An arginine rises from a strand of the target, a plasmid stabilization protein from Pseudomonadota, beside a patch of leucines and isoleucines. The starting binder, a nanobody, meets it with an aspartate.

Target sequence: MRHFFSAEALSDLQRLHDFIAQENPAAASHVARELLDGISGLRRFPRMGKRVVIAPEQQAPDEIRDWLTGNYIVRYLILDDRIIILRIWHGKEDRG

Starting nanobody: EVKLVESGGGLVQPGGSLRLSCAASGSISSFTIMGWYRQTPGKQRDLVADILLLGDTYYGDSVKGRFTISRDNTKNTVYLQMNSLKPEDTAVYYCYGLSPSIRAYWGQGTQVTVSS

Predicted starting complex, target first:
């Protein structure tokens, strides 16, 4: 199973890097590695994340899930033989 | 609210070609994924092809090598070039877009009929 990053998820990674680096520049690199390793785990066990409840009017796929790792949340879509990383947040961020 | 309108469907002989267009009323750069599904009566919609904003494409096994998806962000349009059409490709083709807020947008559909 392959993984792809949405444009939004890549932007989220940059934002998270900048957020962490303000207080601890060395930690920013470690967090990036932690997230990439976790995404590799999703490829083997794609349904280990918690299903996101989708309002019927959104007409969105049911296979959208949130995977929590440490202080981070990875939102992803399972589509056929792919996972698509939609968003990445720190747990203290507004997931609005 | 973005609306999706398909065009380009019709009747074609086996082996023929059609090009479907999906015009959006707003910027398609706001969609994480755009693509095409097709449906025959009594069956669920099948994924035909999709394309990510960054350009990665995906095709269902039954259409690989025959169909090509593309997008033109300046025209807010997604295209499906369908070559070597078979009777099995007969269906209503729906344009689909998924926003970053996990909201799906569906077109009204366009009929493609491949007559033997």
């Amino acid at each position: 199973m392959r993984h792809f990053f949405s444009a939004e998820a890549l932007s989220d990674l940059q934002r998270l890097h900048d957020f962490i680096a303000q207080e601890n520049p060395a930690a920013a690199s470690h967090v990036a590695r932690e997230l990439l390793d976790g995404i590799s785990g999703l490829r083997r066990f794609p349904r280990m994340g918690k299903r996101v409840v989708i309002a019927p009017e959104q007409q969105a796929p049911d296979e959208i899930r949130d995977w929590l790792t440490g202080n981070y949340i990875v939102r992803y879509l399972i589509l056929d033989d792919r996972i698509i990383i939609l968003r990445i947040w720190h747990g203290k961020e507004d997931r609005g | 609210e973005v609306k999706l309108v398909e065009s380009g469907g019709g009747l074609v002989q086996p082996g023929g070609s059609l090009r479907l267009s999906c015009a959006a009323s707003g910027s398609i750069s706001s969609f994480t994924i755009m693509g095409w599904y097709r449906q025959t009566p009594g069956k669920q919609r099948d994924l035909v092809a999709d394309i990510l904003l960054l350009g990665d494409t995906y095709y269902g096994d039954s259409v690989k090598g025959r169909f090509t998806i593309s997008r033109d962000n300046t025209k807010n349009t997604v295209y499906l070039q369908m070559n070597s059409l078979k009777p099995e490709d007969t269906a209503v083709y729906y344009c689909y877009g998924l926003s970053p807020s996990i909201r799906a947008y569906w077109g009204q559909g366009t009929q493609v009929t491949v007559s033997s």

All structures and outcomes here are computed predictions, with no experimental check. Residues are numbered sequentially along each chain, not by an antibody scheme. Every replacement is made in the parent, the best nanobody so far.

What happens when Ile102 in the nanobody's CDR3 loop, lying against target Ile54 and Ile64, changes to Leu?

Result: Predicted binding is stronger, and this design becomes the parent. Leu102 keeps Ile64 and trades Ile54 for target Leu86. Binder Leu98 gains target Pro61, while binder Thr32 loses its hydrogen bond to target Glu8. Leucine's branching probably fits this nonpolar patch better.

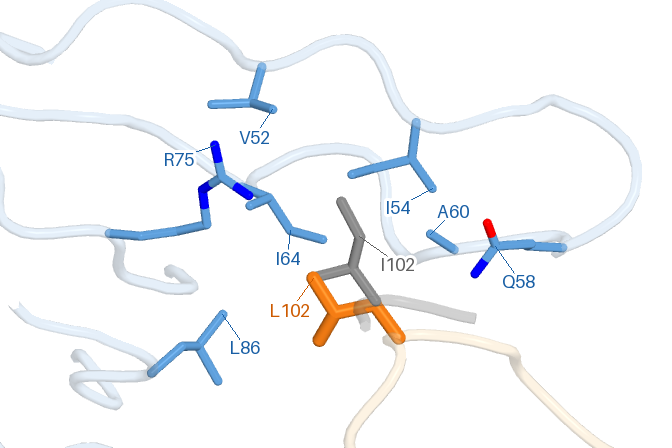
Ile102 to Leu, old side chain gray and new orange, with target Ile54, Ile64 and Leu86 in blue. Dashes in these pictures mark polar contacts in a single prediction; the text follows the consensus of the predictions, so the two can differ.

What about Leu98 to Arg, Ser101 to Ile and Leu102 to Lys? The leucines cover target Pro61, Ile64 and Leu86, and Ser101 has a backbone hydrogen bond to target Gln58.

Result: The design ranks far worse and cannot be placed reliably on the target. Putting charges against nonpolar surface is a plausible cause.

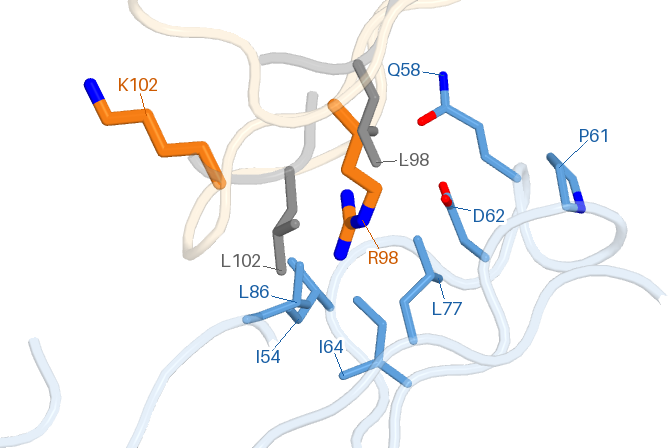
Leu98 to Arg and Leu102 to Lys, near target Pro61, Ile64 and Leu86.

How do Ser29 to Leu, Asp56 to Glu and Leu102 to Ile fare? Ser29 has no lasting contact, Asp56 rests on target Phe4, and Leu102 on Ile64 and Leu86.

Result: Predicted binding is weaker. Leu29 stays free, Glu56 keeps Phe4, and Ile102 resumes its earlier contacts. Hydrogen bonds to target Glu8 and Asp80 return, but binder Leu98 leaves Pro61. Undoing the earlier gain at 102 probably contributes.

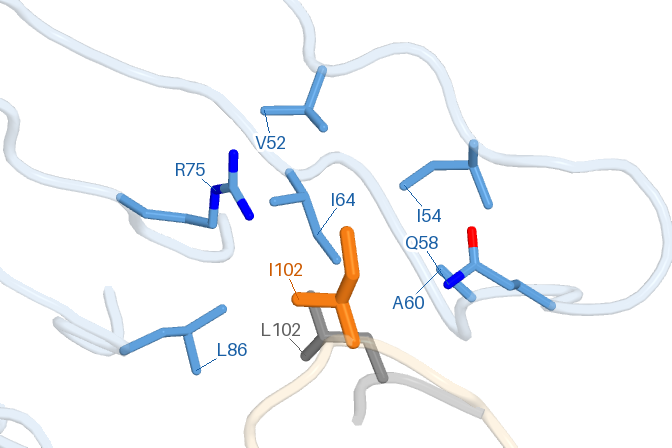
Leu102 to Ile, with target Ile54, Ile64 and Leu86.

What follows from Leu98 to Ala, Ser101 to Ala and Ala104 to Gly? Leu98 touches target Pro61, the other two make backbone hydrogen bonds with target Gln58, and Ala104 also meets Gln59.

Result: Predicted binding is much weaker, with no dependable binding arrangement. Smaller side chains and a flexible glycine may leave CDR3 poorly supported.

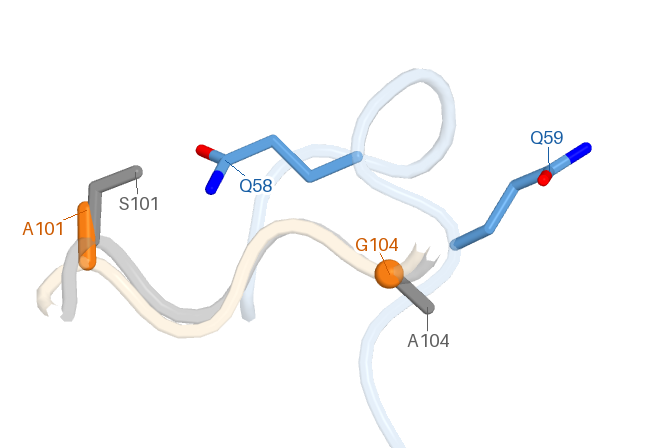
Ala104 to Gly and Ser101 to Ala, overlaid on the parent's pose beside target Gln58 and Gln59.

And Leu53 to Ala, Ser101 to Thr and Arg103 to Glu? Leu53 touches target Ala7, Ser101 and Arg103 engage target Gln58, and Arg103 hydrogen-bonds to the backbone of target Glu57.

Result: The combination is expected to reduce affinity. None of the new residues holds a contact, so the cost may be shared among them.

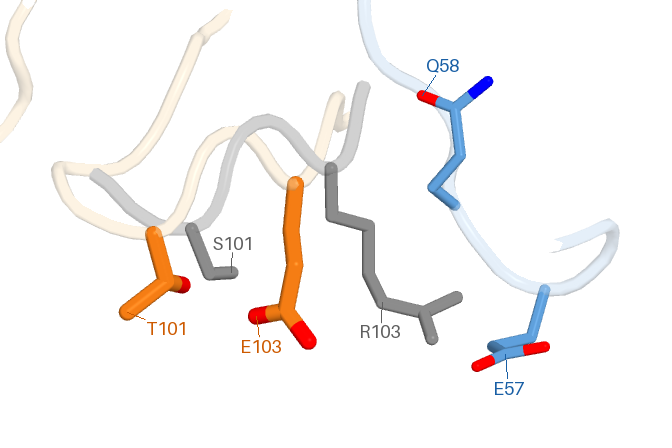
Arg103 to Glu and Ser101 to Thr, with target Glu57 and Gln58.

What comes of Leu52 to Tyr, Tyr58 to Leu and Ser101 to Tyr? On the target, Leu52 meets Phe4, Tyr58 meets Asp80 and Arg82, and Ser101 bonds to Gln58.

Result: This design ranks far worse, and no trustworthy complex emerges. The added rings may crowd the interface while the lost one leaves a gap.

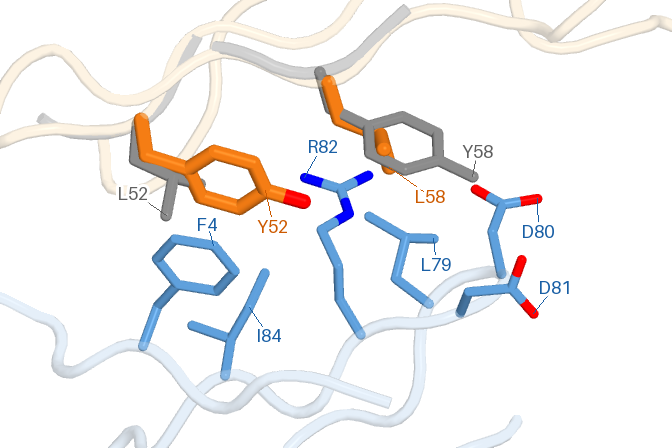
Leu52 to Tyr and Tyr58 to Leu, overlaid on the parent's pose near target Phe4, Asp80 and Arg82.

What does Ser29 to Leu do alone, at a CDR1 position with no stable hold on the target?

Result: It is predicted to weaken binding. Leu29 finds no partner either. Hydrogen bonds to target Glu8 and Asp80 appear, and binder Leu52 loses target Phe4, but these shifts do not clearly explain the outcome.

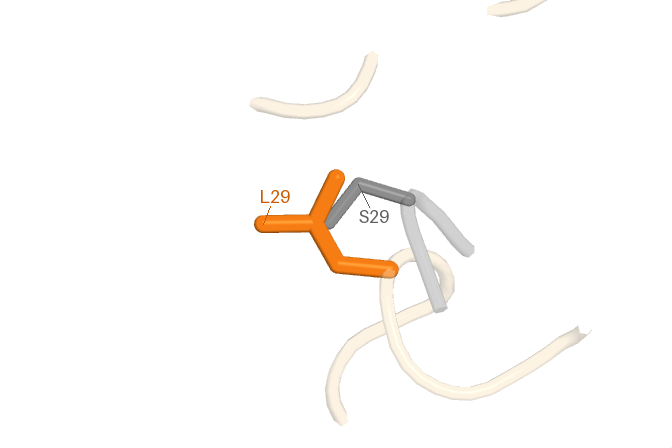
Ser29 to Leu, with no target residue near enough to draw.

How about Ile33 to Phe, Leu54 to Ser and Ser101 to Gln? Ile33 grazes target Leu77, Leu79 and Ile84, Leu54 covers target Ala7 and Leu10, and Ser101 bonds to target Gln58.

Result: Expected affinity falls sharply, and the nanobody's placement becomes uncertain. Phenylalanine may be too bulky against the strands, though its effect is not isolated.

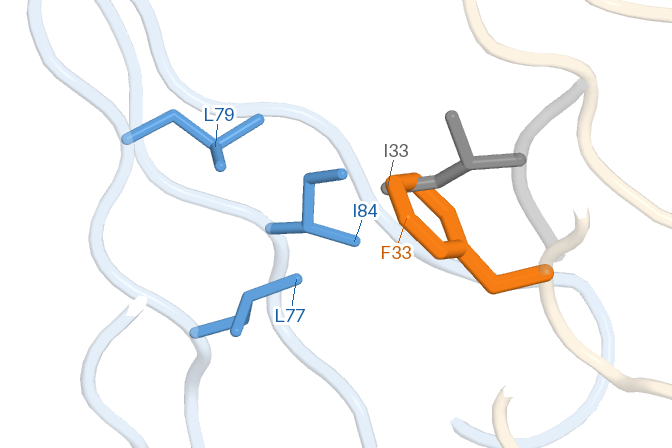
Ile33 to Phe, facing target Leu77, Leu79 and Ile84.

What is the effect of Ala104 to Trp? This CDR3 alanine touches target Gln59 and pairs backbone to backbone with Gln58.

Result: The replacement is expected to enhance affinity and is carried forward. Trp104 retains a backbone hydrogen bond to Gln58 and spreads over target Gln58, Ala60, Pro61 and Leu77. Framework Tyr37 and Leu47 reach target Pro61 and Asp80, and binder Thr32 regains Glu8. The surface buried by the large ring probably outweighs the loss of binder Leu98's packing and of hydrogen bonds from Ser101 and Arg103.

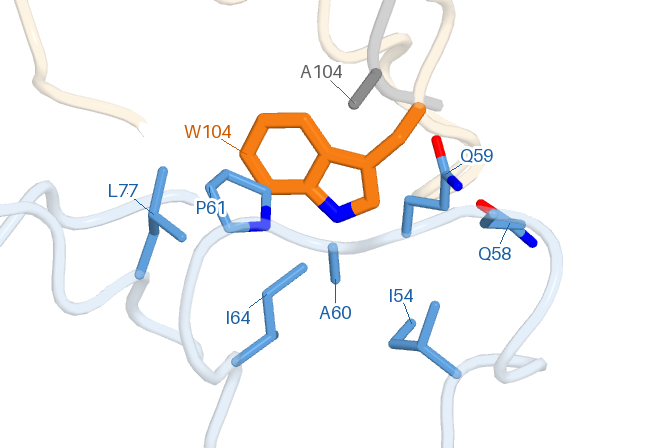
Ala104 to Trp, among target Gln58, Ala60, Pro61 and Leu77.

What if Leu52 in CDR2, resting on target Phe4 and Ile84, changes to Asn?

Result: The rank is about the same, and the parent stays. Asn52 only brushes target Phe5, and binder Pro100 leaves target Glu8. New packing by binder Leu47 on target Leu79, and Tyr58 on Phe4, may compensate.

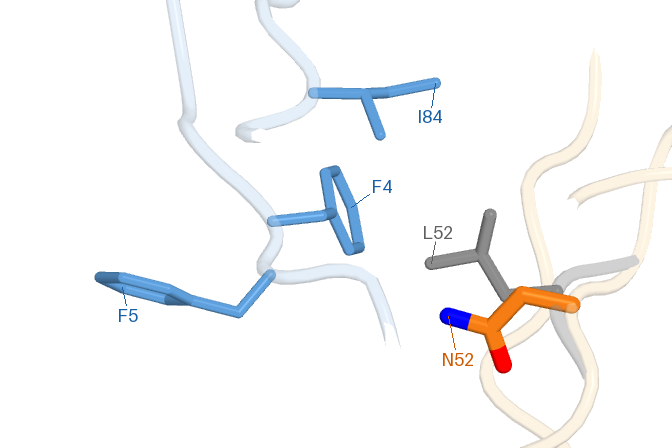
Leu52 to Asn, with target Phe4, Phe5 and Ile84.

How does Leu54 to Arg fare, where the leucine touches Ala7 on the target's helix?

Result: Predicted binding is essentially unchanged, so Leu54 remains. Arg54 lies against target Ala7 and Leu10, its nonpolar stem apparently standing in for leucine.

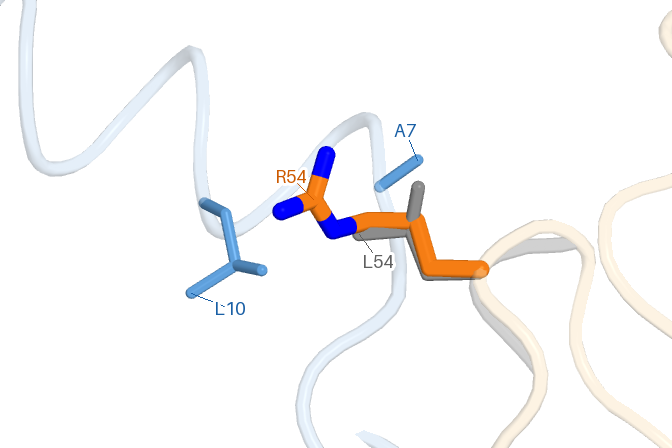
Leu54 to Arg, beside target Ala7 and Leu10.

And Leu54 to Pro, at that same contact with target Ala7?

Result: The design ranks about level with the parent, which is kept. Pro54 still touches Ala7, though binder Thr32 and Pro100 lose contacts with target Glu8. A compact ring seems sufficient here.

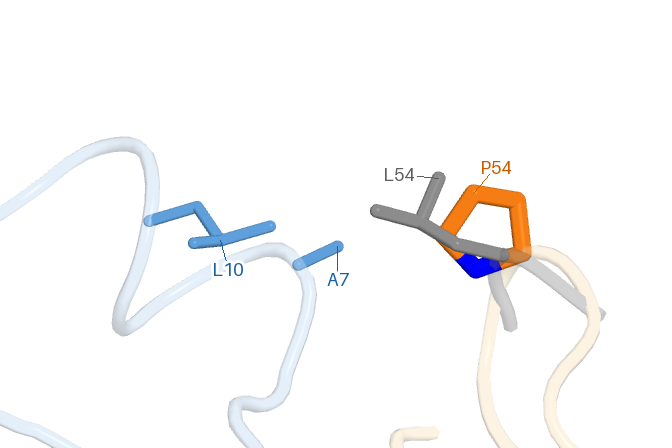
Leu54 to Pro, beside target Ala7 and Leu10.

What does Leu102 to Trp bring, with the leucine now against target Ile64 and Arg75?

Result: Weaker binding is predicted. Trp102 contacts target Arg75, Leu86 and Arg87 but gives up Ile64, and binder Pro100 loses target Glu8. The ring may be too large to sit where leucine does.

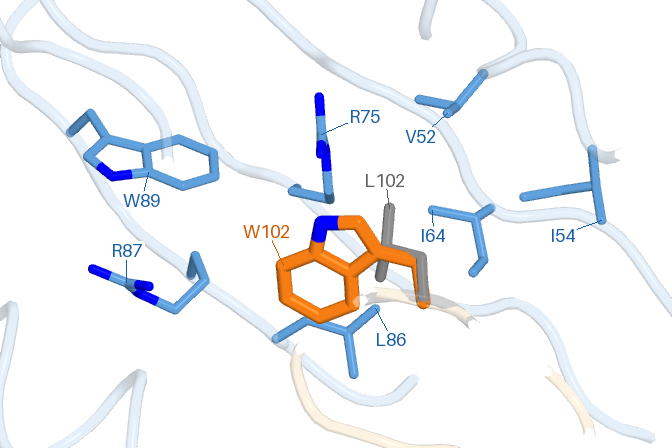
Leu102 to Trp, with target Ile64, Arg75, Leu86 and Arg87.

What about Ser30 to Arg, Ile33 to Leu and Ser99 to Thr? Neither serine has a regular partner, and Ile33 only skims target Leu79, Arg82 and Ile84.

Result: The design ranks better and becomes the parent. Arg30 forms a salt bridge with target Glu8, Leu33 settles on Ile84, and Thr99 stays free. Binder Leu47 shifts from target Asp80 to Leu79, while binder Leu53 and Arg103 gain target Ala7 and Gln58. Charge pairing and closer packing probably help, but no replacement can be credited alone.

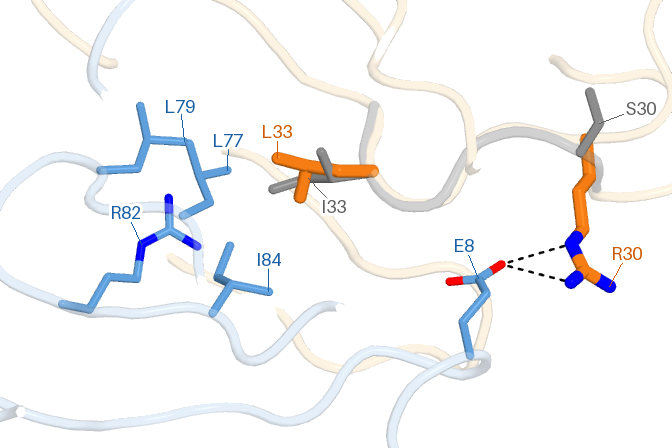
Ile33 to Leu and Ser30 to Arg, with target Glu8, Leu79 and Ile84.

What happens with Asp50 to Ser, Asp56 to His and Tyr96 to Phe? Asp50 forms a salt bridge with target Arg82, Asp56 lies on target Phe4, and Tyr96 just reaches target Leu79.

Result: Together they are predicted to weaken binding. Ser50 merely grazes Leu79, His56 keeps Phe4, and Phe96 has no lasting contact. Binder Tyr37 gains a hydrogen bond to target Asp62, but packing on target Ile84, Leu86 and Gln58 thins. The missing salt bridge is a likely contributor.

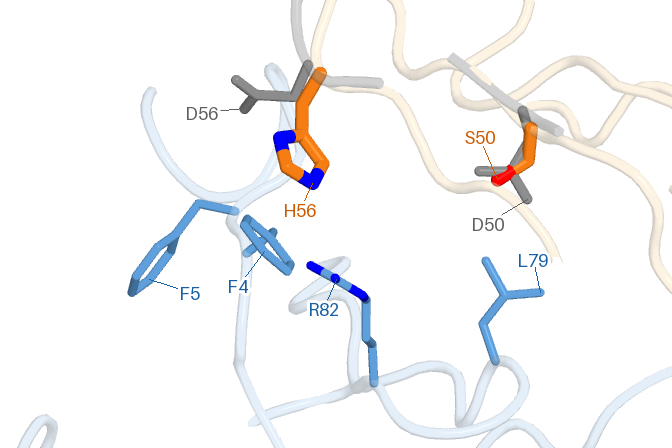
Asp56 to His and Asp50 to Ser, near target Phe4, Leu79 and Arg82.

How do Asp50 to Glu, Thr57 to Ser and Pro100 to Glu compare? On the target, Asp50 pairs with Arg82, Thr57 brushes Phe4, and Pro100 rests on Glu8.

Result: Predicted binding is far weaker. Glu50 keeps the salt bridge and touches target Leu79, and Ser57 skims Arg82, but binder Leu33 loses target Ile84. Glu100 sits against the like-charged Glu8, which suggests repulsion as one cause.

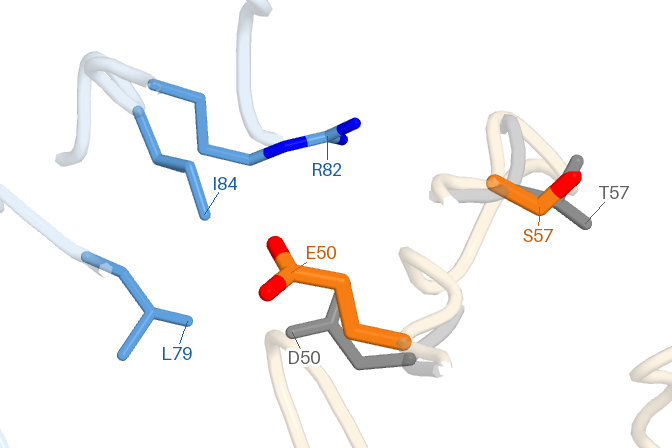
Asp50 to Glu and Thr57 to Ser, with target Leu79, Arg82 and Ile84.

What comes of Leu33 to Pro, Leu54 to Asp and Pro100 to Lys? The old residues touch target Ile84, Ala7 and Glu8, respectively.

Result: The set is expected to reduce affinity greatly. Pro33 meets target Leu77 and Ile84, Asp54 only brushes target Phe5, and Lys100 finds no partner. Binder Thr32 loses its bond to Glu8, and packing along the strands rearranges. A loosened grip on the target's helix may be responsible.

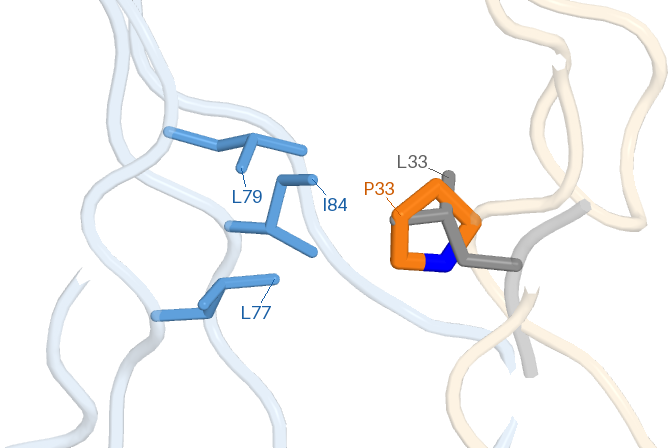
Leu33 to Pro, facing target Leu77, Leu79 and Ile84.

The best design overall carries Ser30 to Arg, Ile33 to Leu, Ser99 to Thr, Ile102 to Leu and Ala104 to Trp. It ranks far better than the start, and its interface is predicted with confidence.

Final nanobody: EVKLVESGGGLVQPGGSLRLSCAASGSISRFTLMGWYRQTPGKQRDLVADILLLGDTYYGDSVKGRFTISRDNTKNTVYLQMNSLKPEDTAVYYCYGLTPSLRWYWGQGTQVTVSS

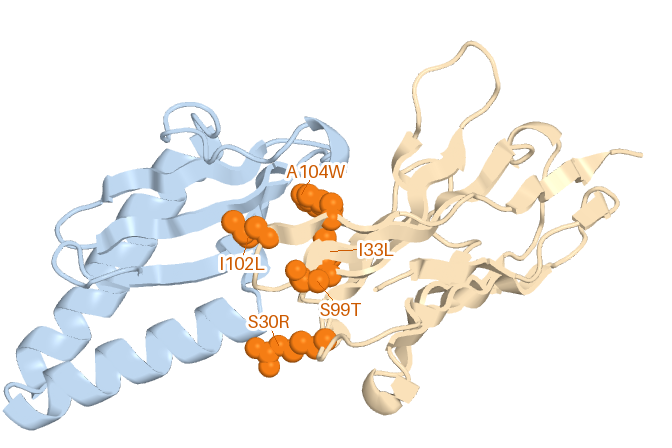
The whole final complex, target pale blue and binder pale orange, with side chains that differ from the start as orange spheres.

What, then, does this target want from a binder?

The predictions favor a nonpolar center of well-matched sizes. The clearest evidence is for tryptophan at binder position 104, over target Gln58, Ala60, Pro61 and Leu77, and for leucine at 102, against target Ile64, where isoleucine and tryptophan rank worse. Combined replacements also support binder Leu33 on target Ile84 and complementary polar groups around the center: binder Asp50 opposite target Arg82, and binder Arg30 and Thr32 at target Glu8, with Pro100 alongside.

Binder position 52 tolerates asparagine, and 54 accepts arginine or proline, both of which still reach target Ala7. The predictions disfavor leucine at 29 and, less certainly because the replacements come in groups, charges at 98, 100 or 102, aspartate at 54, and trimming several CDR3 side chains at once.